The binder covered a mostly helical patch on a carrier domain-containing protein from Streptomyces. This surface mixes aliphatic and aromatic side chains with polar and charged ones, and takes in parts of the neighbouring loops. All structures and binding effects described here were computed, and none was measured.

Target sequence: MSTSATDLTSDSVRELLSDRKVFPGLPDDLGEDAELVLDSLGLVWLLHVVEERYGLVVEPTDEDIAGLTSLRRLTAYLRTEHLRTARKGGARDDA

Starting binder sequence: SNPPLYMKLFIQEAKEKFPNEEFVRELDRLFAEFLKVEATGTEEAILDFMFSFVDSFVRLTKLYVSGDPELLAEFLHDAERFRDLIEALAN

Modelled complex:
Amino acid sequence: MSTSATDLTSDSVRELLSDRKVFPGLPDDLGEDAELVLDSLGLVWLLHVVEERYGLVVEPTDEDIAGLTSLRRLTAYLRTEHLRTARKGGARDDA
Amino acid sequence: SNPPLYMKLFIQEAKEKFPNEEFVRELDRLFAEFLKVEATGTEEAILDFMFSFVDSFVRLTKLYVSGDPELLAEFLHDAERFRDLIEALAN
């Protein structure tokens, strides 16, 4: 079984965001299009957790980060990067 | 793990929140020094620099940001959160 971008859904990303190290005050009922303001430390913790759970290493540009303004946009970004990295063989090895 | 990205994001946010010219210049200097270490250093040297960076960040915060108590407290808390991340990376 391989890690798959289809495992990155709004629900699974919401679960990742609910980690107190990532977003300690995350609303329980955050809508997919609601404004999401993730500080830099929350973002780096999220990227660390994504790498640990999905083997996905992403390097968002400043433009990418500026676009991560909702749960929907964040989920789409992570899915796109996972697919792009997997096609280029950049995915983390889960031996 | 991606120490250069993590350093960049931490520093960028601090500069956005407190765009004082001297504070920004000091952070840019520290990031330039980090990149030199990252380019030639071992993983241990990189992590040691990141811990030292947190100490420097606390010092710069106390020096430049003390006129804004809420931001000062926020930056000190951010330094603790970043130190925790670095400890996780070292694990």
């Amino acid at each position: 079984m391989s890690t798959s971008a289809t495992d990155l859904t709004s629900d699974s990303v919401r679960e990742l965001l609910s980690d107190r190290k990532v977003f300690p005050g995350l609303p329980d009922d955050l809508g997919e299009d609601a404004e999401l303001v993730l500080d830099s430390l929350g973002l780096v913790w999220l990227l660390h957790v994504v790498e640990e759970r999905y083997g996905l290493v992403v390097e968002p540009t400043d433009e990418d980060i500026a676009g991560l303004t909702s749960l929907r946009r964040l989920t789409a970004y992570l899915r796109t990067e996972h697919l792009r990295t997997a096609r280029k063989g950049g995915a983390r090895d889960d031996a | 793990s991606n120490p250069p990205l993590y350093m960049k994001l931490f520093i960028q946010e601090a500069k956005e929140k407190f765009p004082n010219e001297e504070f920004v210049r000091e952070l840019d200097r520290l990031f330039a020094e980090f990149l030199k270490v990252e380019a030639t250093g071992t993983e241990e040297a990189i992590l040691d620099f990141m811990f030292s960076f947190v100490d420097s960040f606390v010092r710069l915060t106390k020096l430049y940001v003390s006129g804004d108590p809420e931001l000062l407290a926020e930056f000190l808390h951010d330094a603790e959160r970043f130190r925790d991340l670095i400890e996780a990376l070292a694990n």

The 91-residue minibinder met the target through its N-terminus and helices 1 and 4. Each design was made from the current lead, meaning the best design up to that point, and compared with it.

## Design 1: Asp78Asn

Asp78Asn, in binder helix 4, was predicted to improve binding. The original aspartate rested against target Leu41, but its negative charge lay close to that of target Asp39. Asparagine, similar in size but neutral, kept the Leu41 contact, so the gain probably came from relieving repulsion. This design became the current lead.

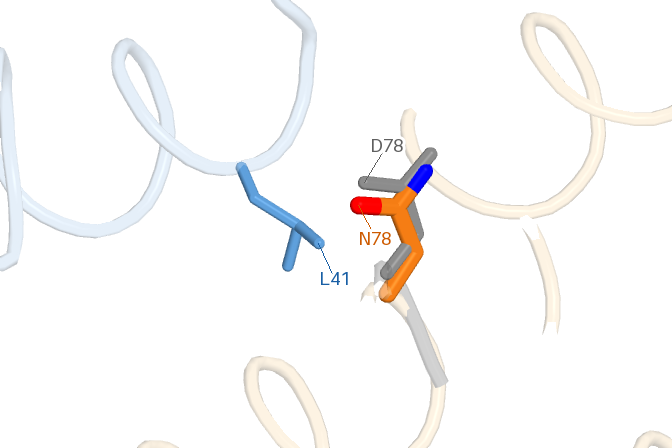
Asp78Asn beside target Leu41, with the old side chain in gray, the new one in orange and target residues in blue. In every panel, a dashed line is a polar contact in that particular model; a bond that most other predictions lack is treated as absent in the text.

## Design 2: Leu85Phe

With Leu85Phe, also in helix 4, predicted binding improved. Both side chains lay against target Val44, Trp45 and His48. The partners were unchanged, but a larger, flat ring may have covered this partly aromatic surface more fully. Phe85 joined Asn78 in the current lead.

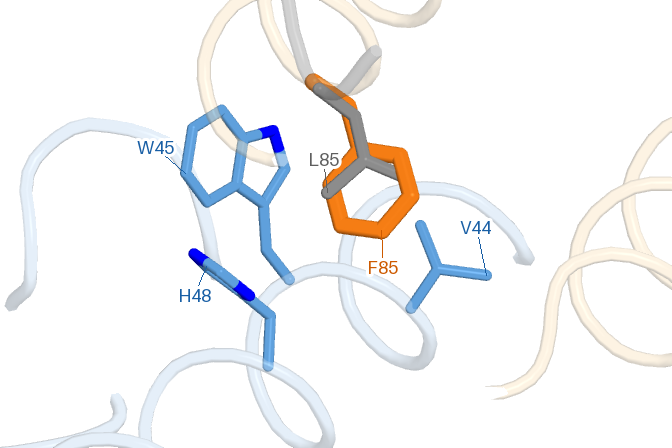
Leu85Phe with target Val44, Trp45 and His48.

## Design 3: Phe10His

Phe10His, in helix 1, was predicted to impair binding. Phenylalanine had sat against target Leu41, whereas histidine only grazed that residue and target Ser40. A smaller, more polar ring was presumably a poorer partner for leucine. Phe10 stayed.

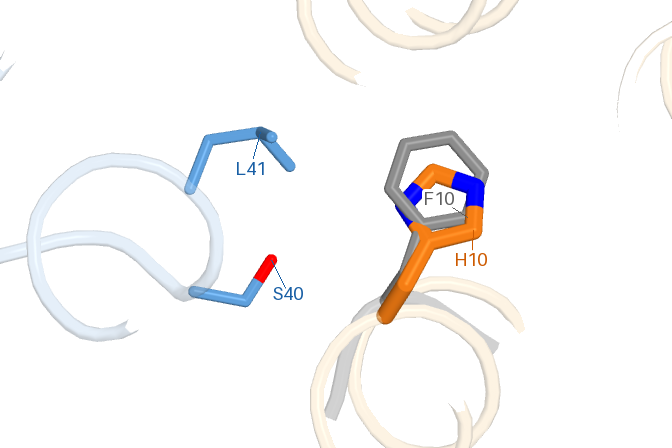
Phe10His near target Ser40 and Leu41.

## Design 4: Glu13Phe

For Glu13Phe, the prediction was a large loss of binding. Glu13, in helix 1, lay near the like charge of target Asp39, but it also hydrogen-bonded to both the side chain and the backbone of target Ser40. Phenylalanine removed the repulsion along with those bonds, and hardly reached Ser40. The bonds seem to have been worth more than the repulsion cost, and the mutation was dropped.

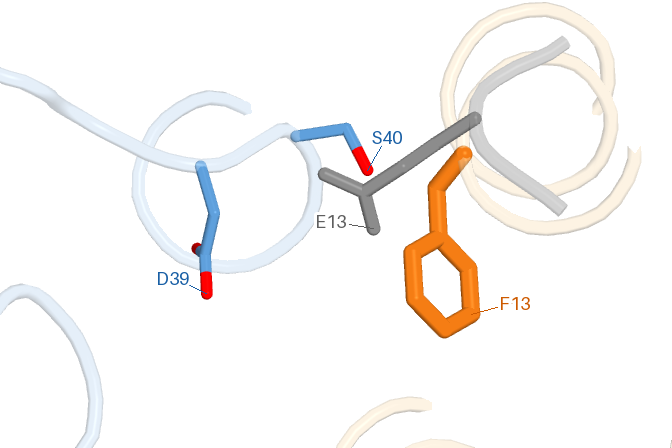
Glu13Phe with target Asp39 and Ser40.

## Design 5: Arg81Tyr

Arg81Tyr was predicted to impair binding severely. From helix 4, arginine had formed a salt bridge with target Asp39 and leaned on target Leu41. Tyrosine kept the Leu41 contact, touched target Lys21 and Trp45, and hydrogen-bonded to the Lys21 backbone, while binder Asn78 also settled against Leu41. These additions apparently could not replace the salt bridge, so Arg81 was retained.

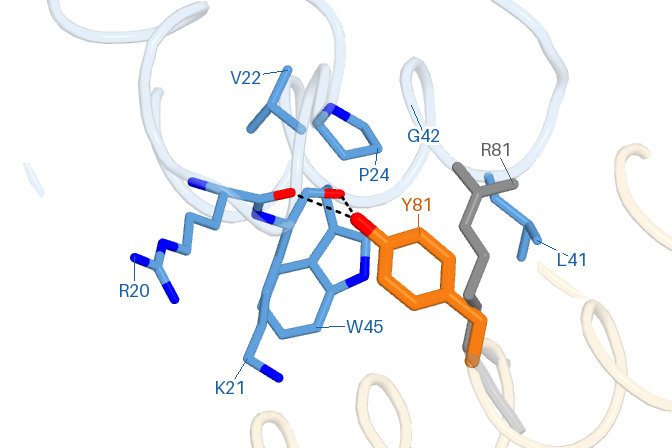
Arg81Tyr among target residues including Lys21, Leu41 and Trp45.

## Design 6: Leu5Met

Leu5Met, early in helix 1, left predicted binding essentially unchanged. Leucine had touched target Pro60, and the longer methionine reached target Glu59 as well. Elsewhere, binder Lys8 lost its salt bridge to target Asp62. The changes may have cancelled, or neither may have mattered much. The current lead kept Leu5.

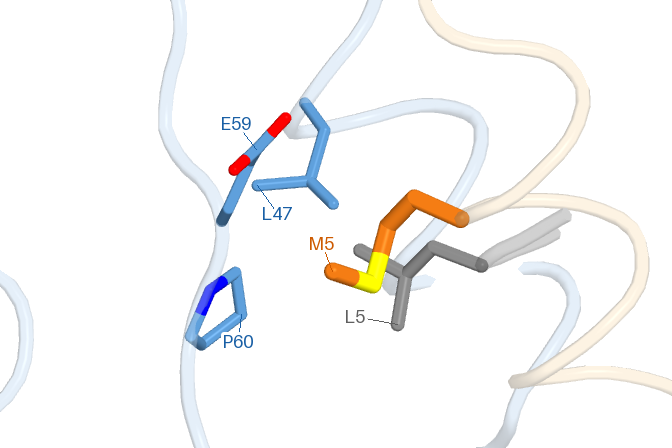
Leu5Met near target Leu47, Glu59 and Pro60.

## Design 7: Tyr6Thr and Glu13Arg

Together, Tyr6Thr and Glu13Arg in helix 1 were predicted to impair binding greatly. Threonine still touched target Val44, as tyrosine had. Arginine might have paired with target Asp39, but it formed no salt bridge and only brushed target Ser40, leaving the glutamate's hydrogen bonds unreplaced. Binder Leu9 also lost contact with target Leu43, while binder Asn78 gained contact with target Leu41.

Losing the Ser40 bonds would fit the Glu13Phe result, though the two mutations here could not be separated. Neither was kept.

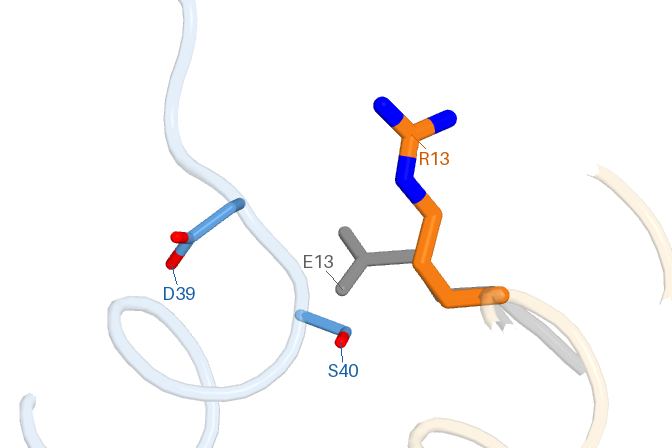
Glu13Arg with target Asp39 and Ser40.

## Design 8: Phe85Lys

Predicted binding fell sharply with Phe85Lys. No reliable arrangement of the complex emerged, so the lysine's contacts could not be read. A plausible explanation is that a flexible, charged side chain was a poor substitute for the ring covering target Val44, Trp45 and His48. Phe85 remained.

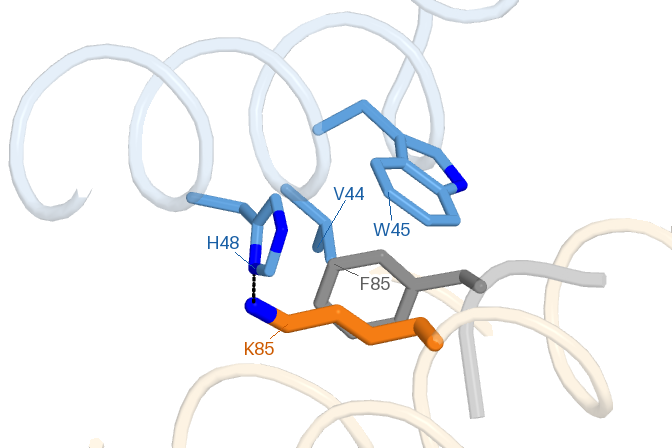
Phe85Lys with target Val44, Trp45 and His48.

## Design 9: Leu5Ser and Leu89Phe

The pair Leu5Ser and Leu89Phe was predicted to impair binding heavily. Beforehand, Leu5 had touched target Pro60, and Leu89, in helix 4, had only skimmed target His48. The variant's placement on the target was too uncertain to interpret. Serine may have given up useful nonpolar surface, or phenylalanine may have crowded its surroundings, but neither could be singled out. Both were discarded.

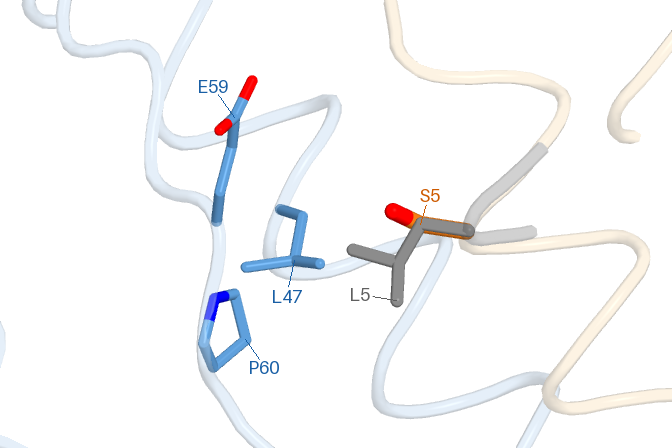
Leu5Ser near target Leu47, Glu59 and Pro60, with the variant laid onto the earlier design's pose.

## Design 10: Leu9Lys

Leu9Lys, in helix 1, brought a large predicted drop in binding. Leucine had nestled against target Leu43 and Val44, and lysine gave up both for a salt bridge with target Asp62. Binder Lys8 lost its own bridge to Asp62, and binder Ser1 lost its backbone hydrogen bond to target Glu51, although binder Asn78 picked up target Leu41. In effect, the Asp62 bridge changed hands while nonpolar packing disappeared, which probably explains the loss. Leu9 stayed.

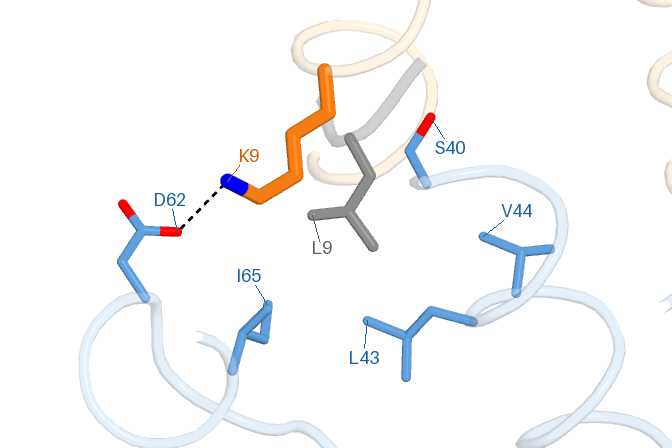
Leu9Lys among target Ser40, Leu43, Val44, Asp62 and Ile65.

## Design 11: Lys8Tyr and Ala88Val

Combining Lys8Tyr and Ala88Val was predicted to improve binding. In helix 1, tyrosine replaced the lysine's salt bridge to target Asp62 with a hydrogen bond and direct packing against that residue. In helix 4, valine kept the alanine's contact with target Trp45 and offered more nonpolar surface. Either or both could have supplied the gain. The pair entered the current lead alongside Asn78 and Phe85.

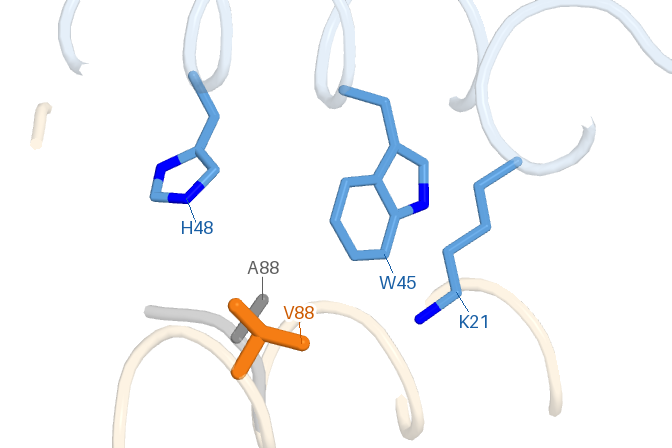
Ala88Val near target Lys21, Trp45 and His48.

## Design 12: Gln12Arg

Gln12Arg made no appreciable difference to predicted binding. The glutamine, in helix 1, had no consistent target partner, while arginine lay against target Asp62 and formed a salt bridge with it. That new contact did not translate into a predicted gain, perhaps because exposed ion pairs compete with water. The mutation was not carried forward.

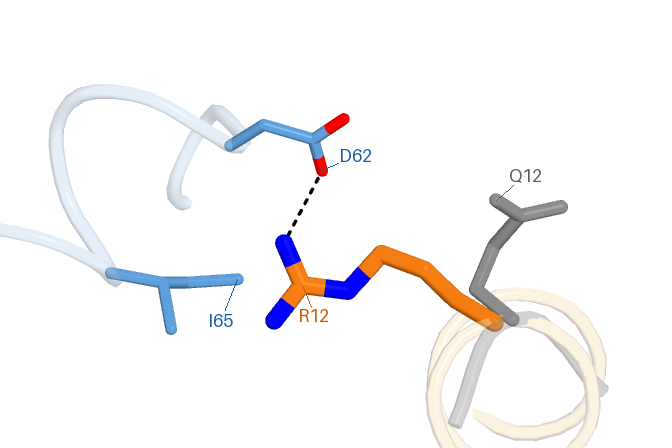
Gln12Arg near target Asp62 and Ile65.

## Design 13: Arg81Tyr

On the updated lead, Arg81Tyr was again predicted to impair binding severely. Tyrosine touched target Lys21 and Leu41 and hydrogen-bonded to the Lys21 backbone, and binder Glu13 came into contact with target Asp39. As before, the salt bridge to Asp39 vanished, strengthening the inference that this pairing mattered. Arg81 was kept.

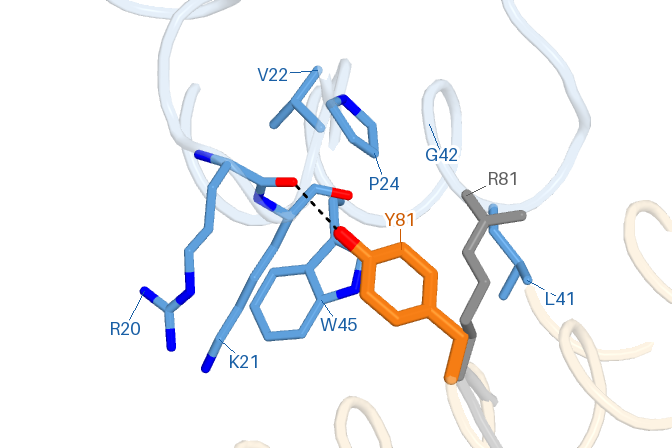
Arg81Tyr with target Lys21, Leu41, Trp45 and their neighbours.

## Design 14: Glu13Lys

A steep decline in predicted binding followed Glu13Lys. Lysine still touched target Ser40, but made neither of the glutamate's hydrogen bonds and no salt bridge to target Asp39. Every replacement at this position had lost those bonds, suggesting that a hydrogen-bond acceptor mattered more here than a charge opposite to Asp39. Glu13 remained.

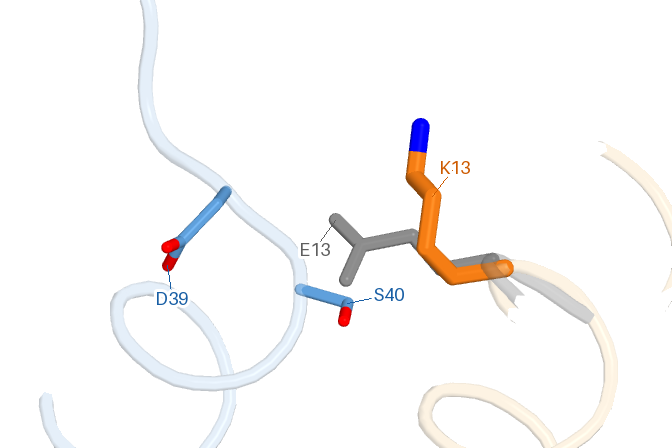
Glu13Lys with target Asp39 and Ser40.

## Design 15: Phe85Leu

Phe85Leu, which restored the starting residue, was predicted to impair binding. Leucine touched the same target residues, Val44, Trp45 and His48, and binder Val88 gained contact with His48. The contacts alone did not explain the loss, but it mirrored Design 2 and supported a better fit for the ring. Phe85 was retained.

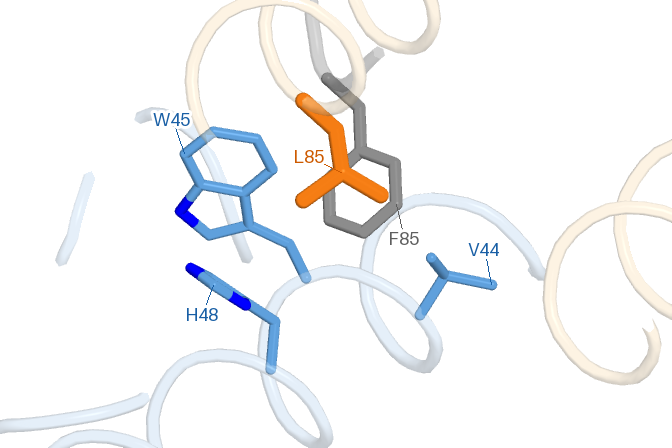
Phe85Leu with target Val44, Trp45 and His48.

## Design 16: Leu9Lys

Leu9Lys, now alongside Tyr8 and Val88, was predicted to impair binding greatly. Lysine left target Leu43 and Val44 for target Ser40, and the binder shifted. Binder Ser1, Asn2 and Tyr8 lost their hydrogen bonds to target Glu51, Glu59 and Asp62, respectively. In the new position, binder His77 touched target Pro24 and bonded to the backbone of target Arg20, while binder Arg81 bonded to that of target Lys21.

Both Leu9Lys designs lost the same nonpolar packing, making that the likeliest common cause. The mutation was dropped.

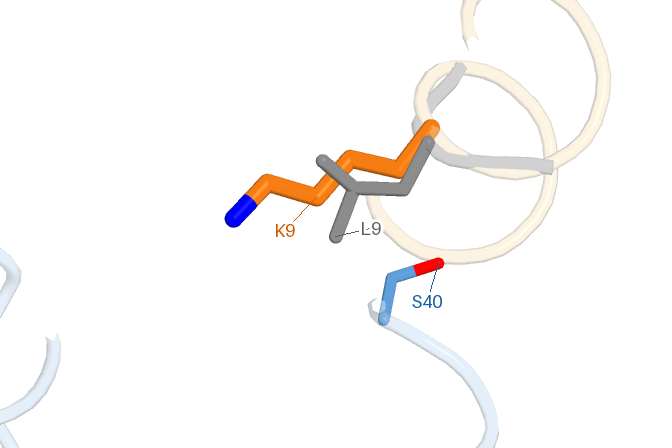
Leu9Lys near target Ser40, with the old binder laid onto the new pose.

## The final design

Design 11 was the best overall, carrying Lys8Tyr, Asp78Asn, Leu85Phe and Ala88Val. Its interface was modelled with confidence, and it was predicted to bind far better than the starting design.

Final binder sequence: SNPPLYMYLFIQEAKEKFPNEEFVRELDRLFAEFLKVEATGTEEAILDFMFSFVDSFVRLTKLYVSGDPELLAEFLHNAERFRDFIEVLAN

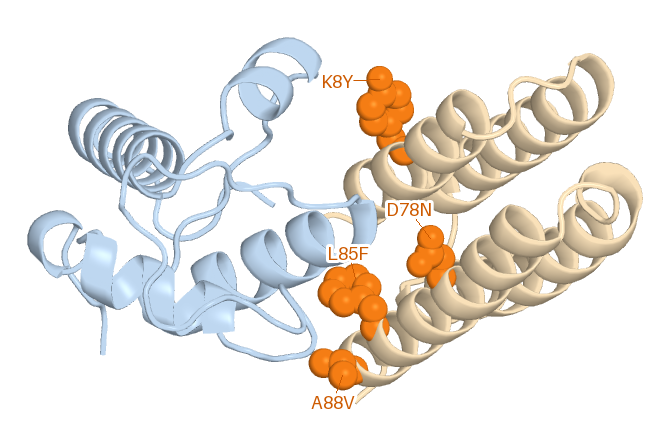
The whole final complex, with the target in pale blue, the binder in pale orange and side chains that differ from the start as orange spheres.

## What this target wants from a binder

The predictions favored nonpolar cover for the target helix bearing Leu41, Leu43, Val44 and Trp45. On the binder, that meant leucine at position 9, phenylalanine at 10, and phenylalanine over leucine at 85. Binder Tyr6 and Phe82 also covered this helix, but were never changed on their own.

Around target Asp39 and Ser40, the preferences were specific to each binder position: arginine at 81 for the salt bridge, neutral asparagine at 78, and glutamate at 13 to accept hydrogen bonds from Ser40. Binder Tyr8 and Val88 were favored as a pair, facing target Asp62 and Trp45.

The predictions argued against lysine at binder positions 9 and 85, histidine at 10, and trading away the polar bonds of Glu13 or Arg81. Extra contacts at the edge, from binder Met5 or Arg12, brought no predicted benefit.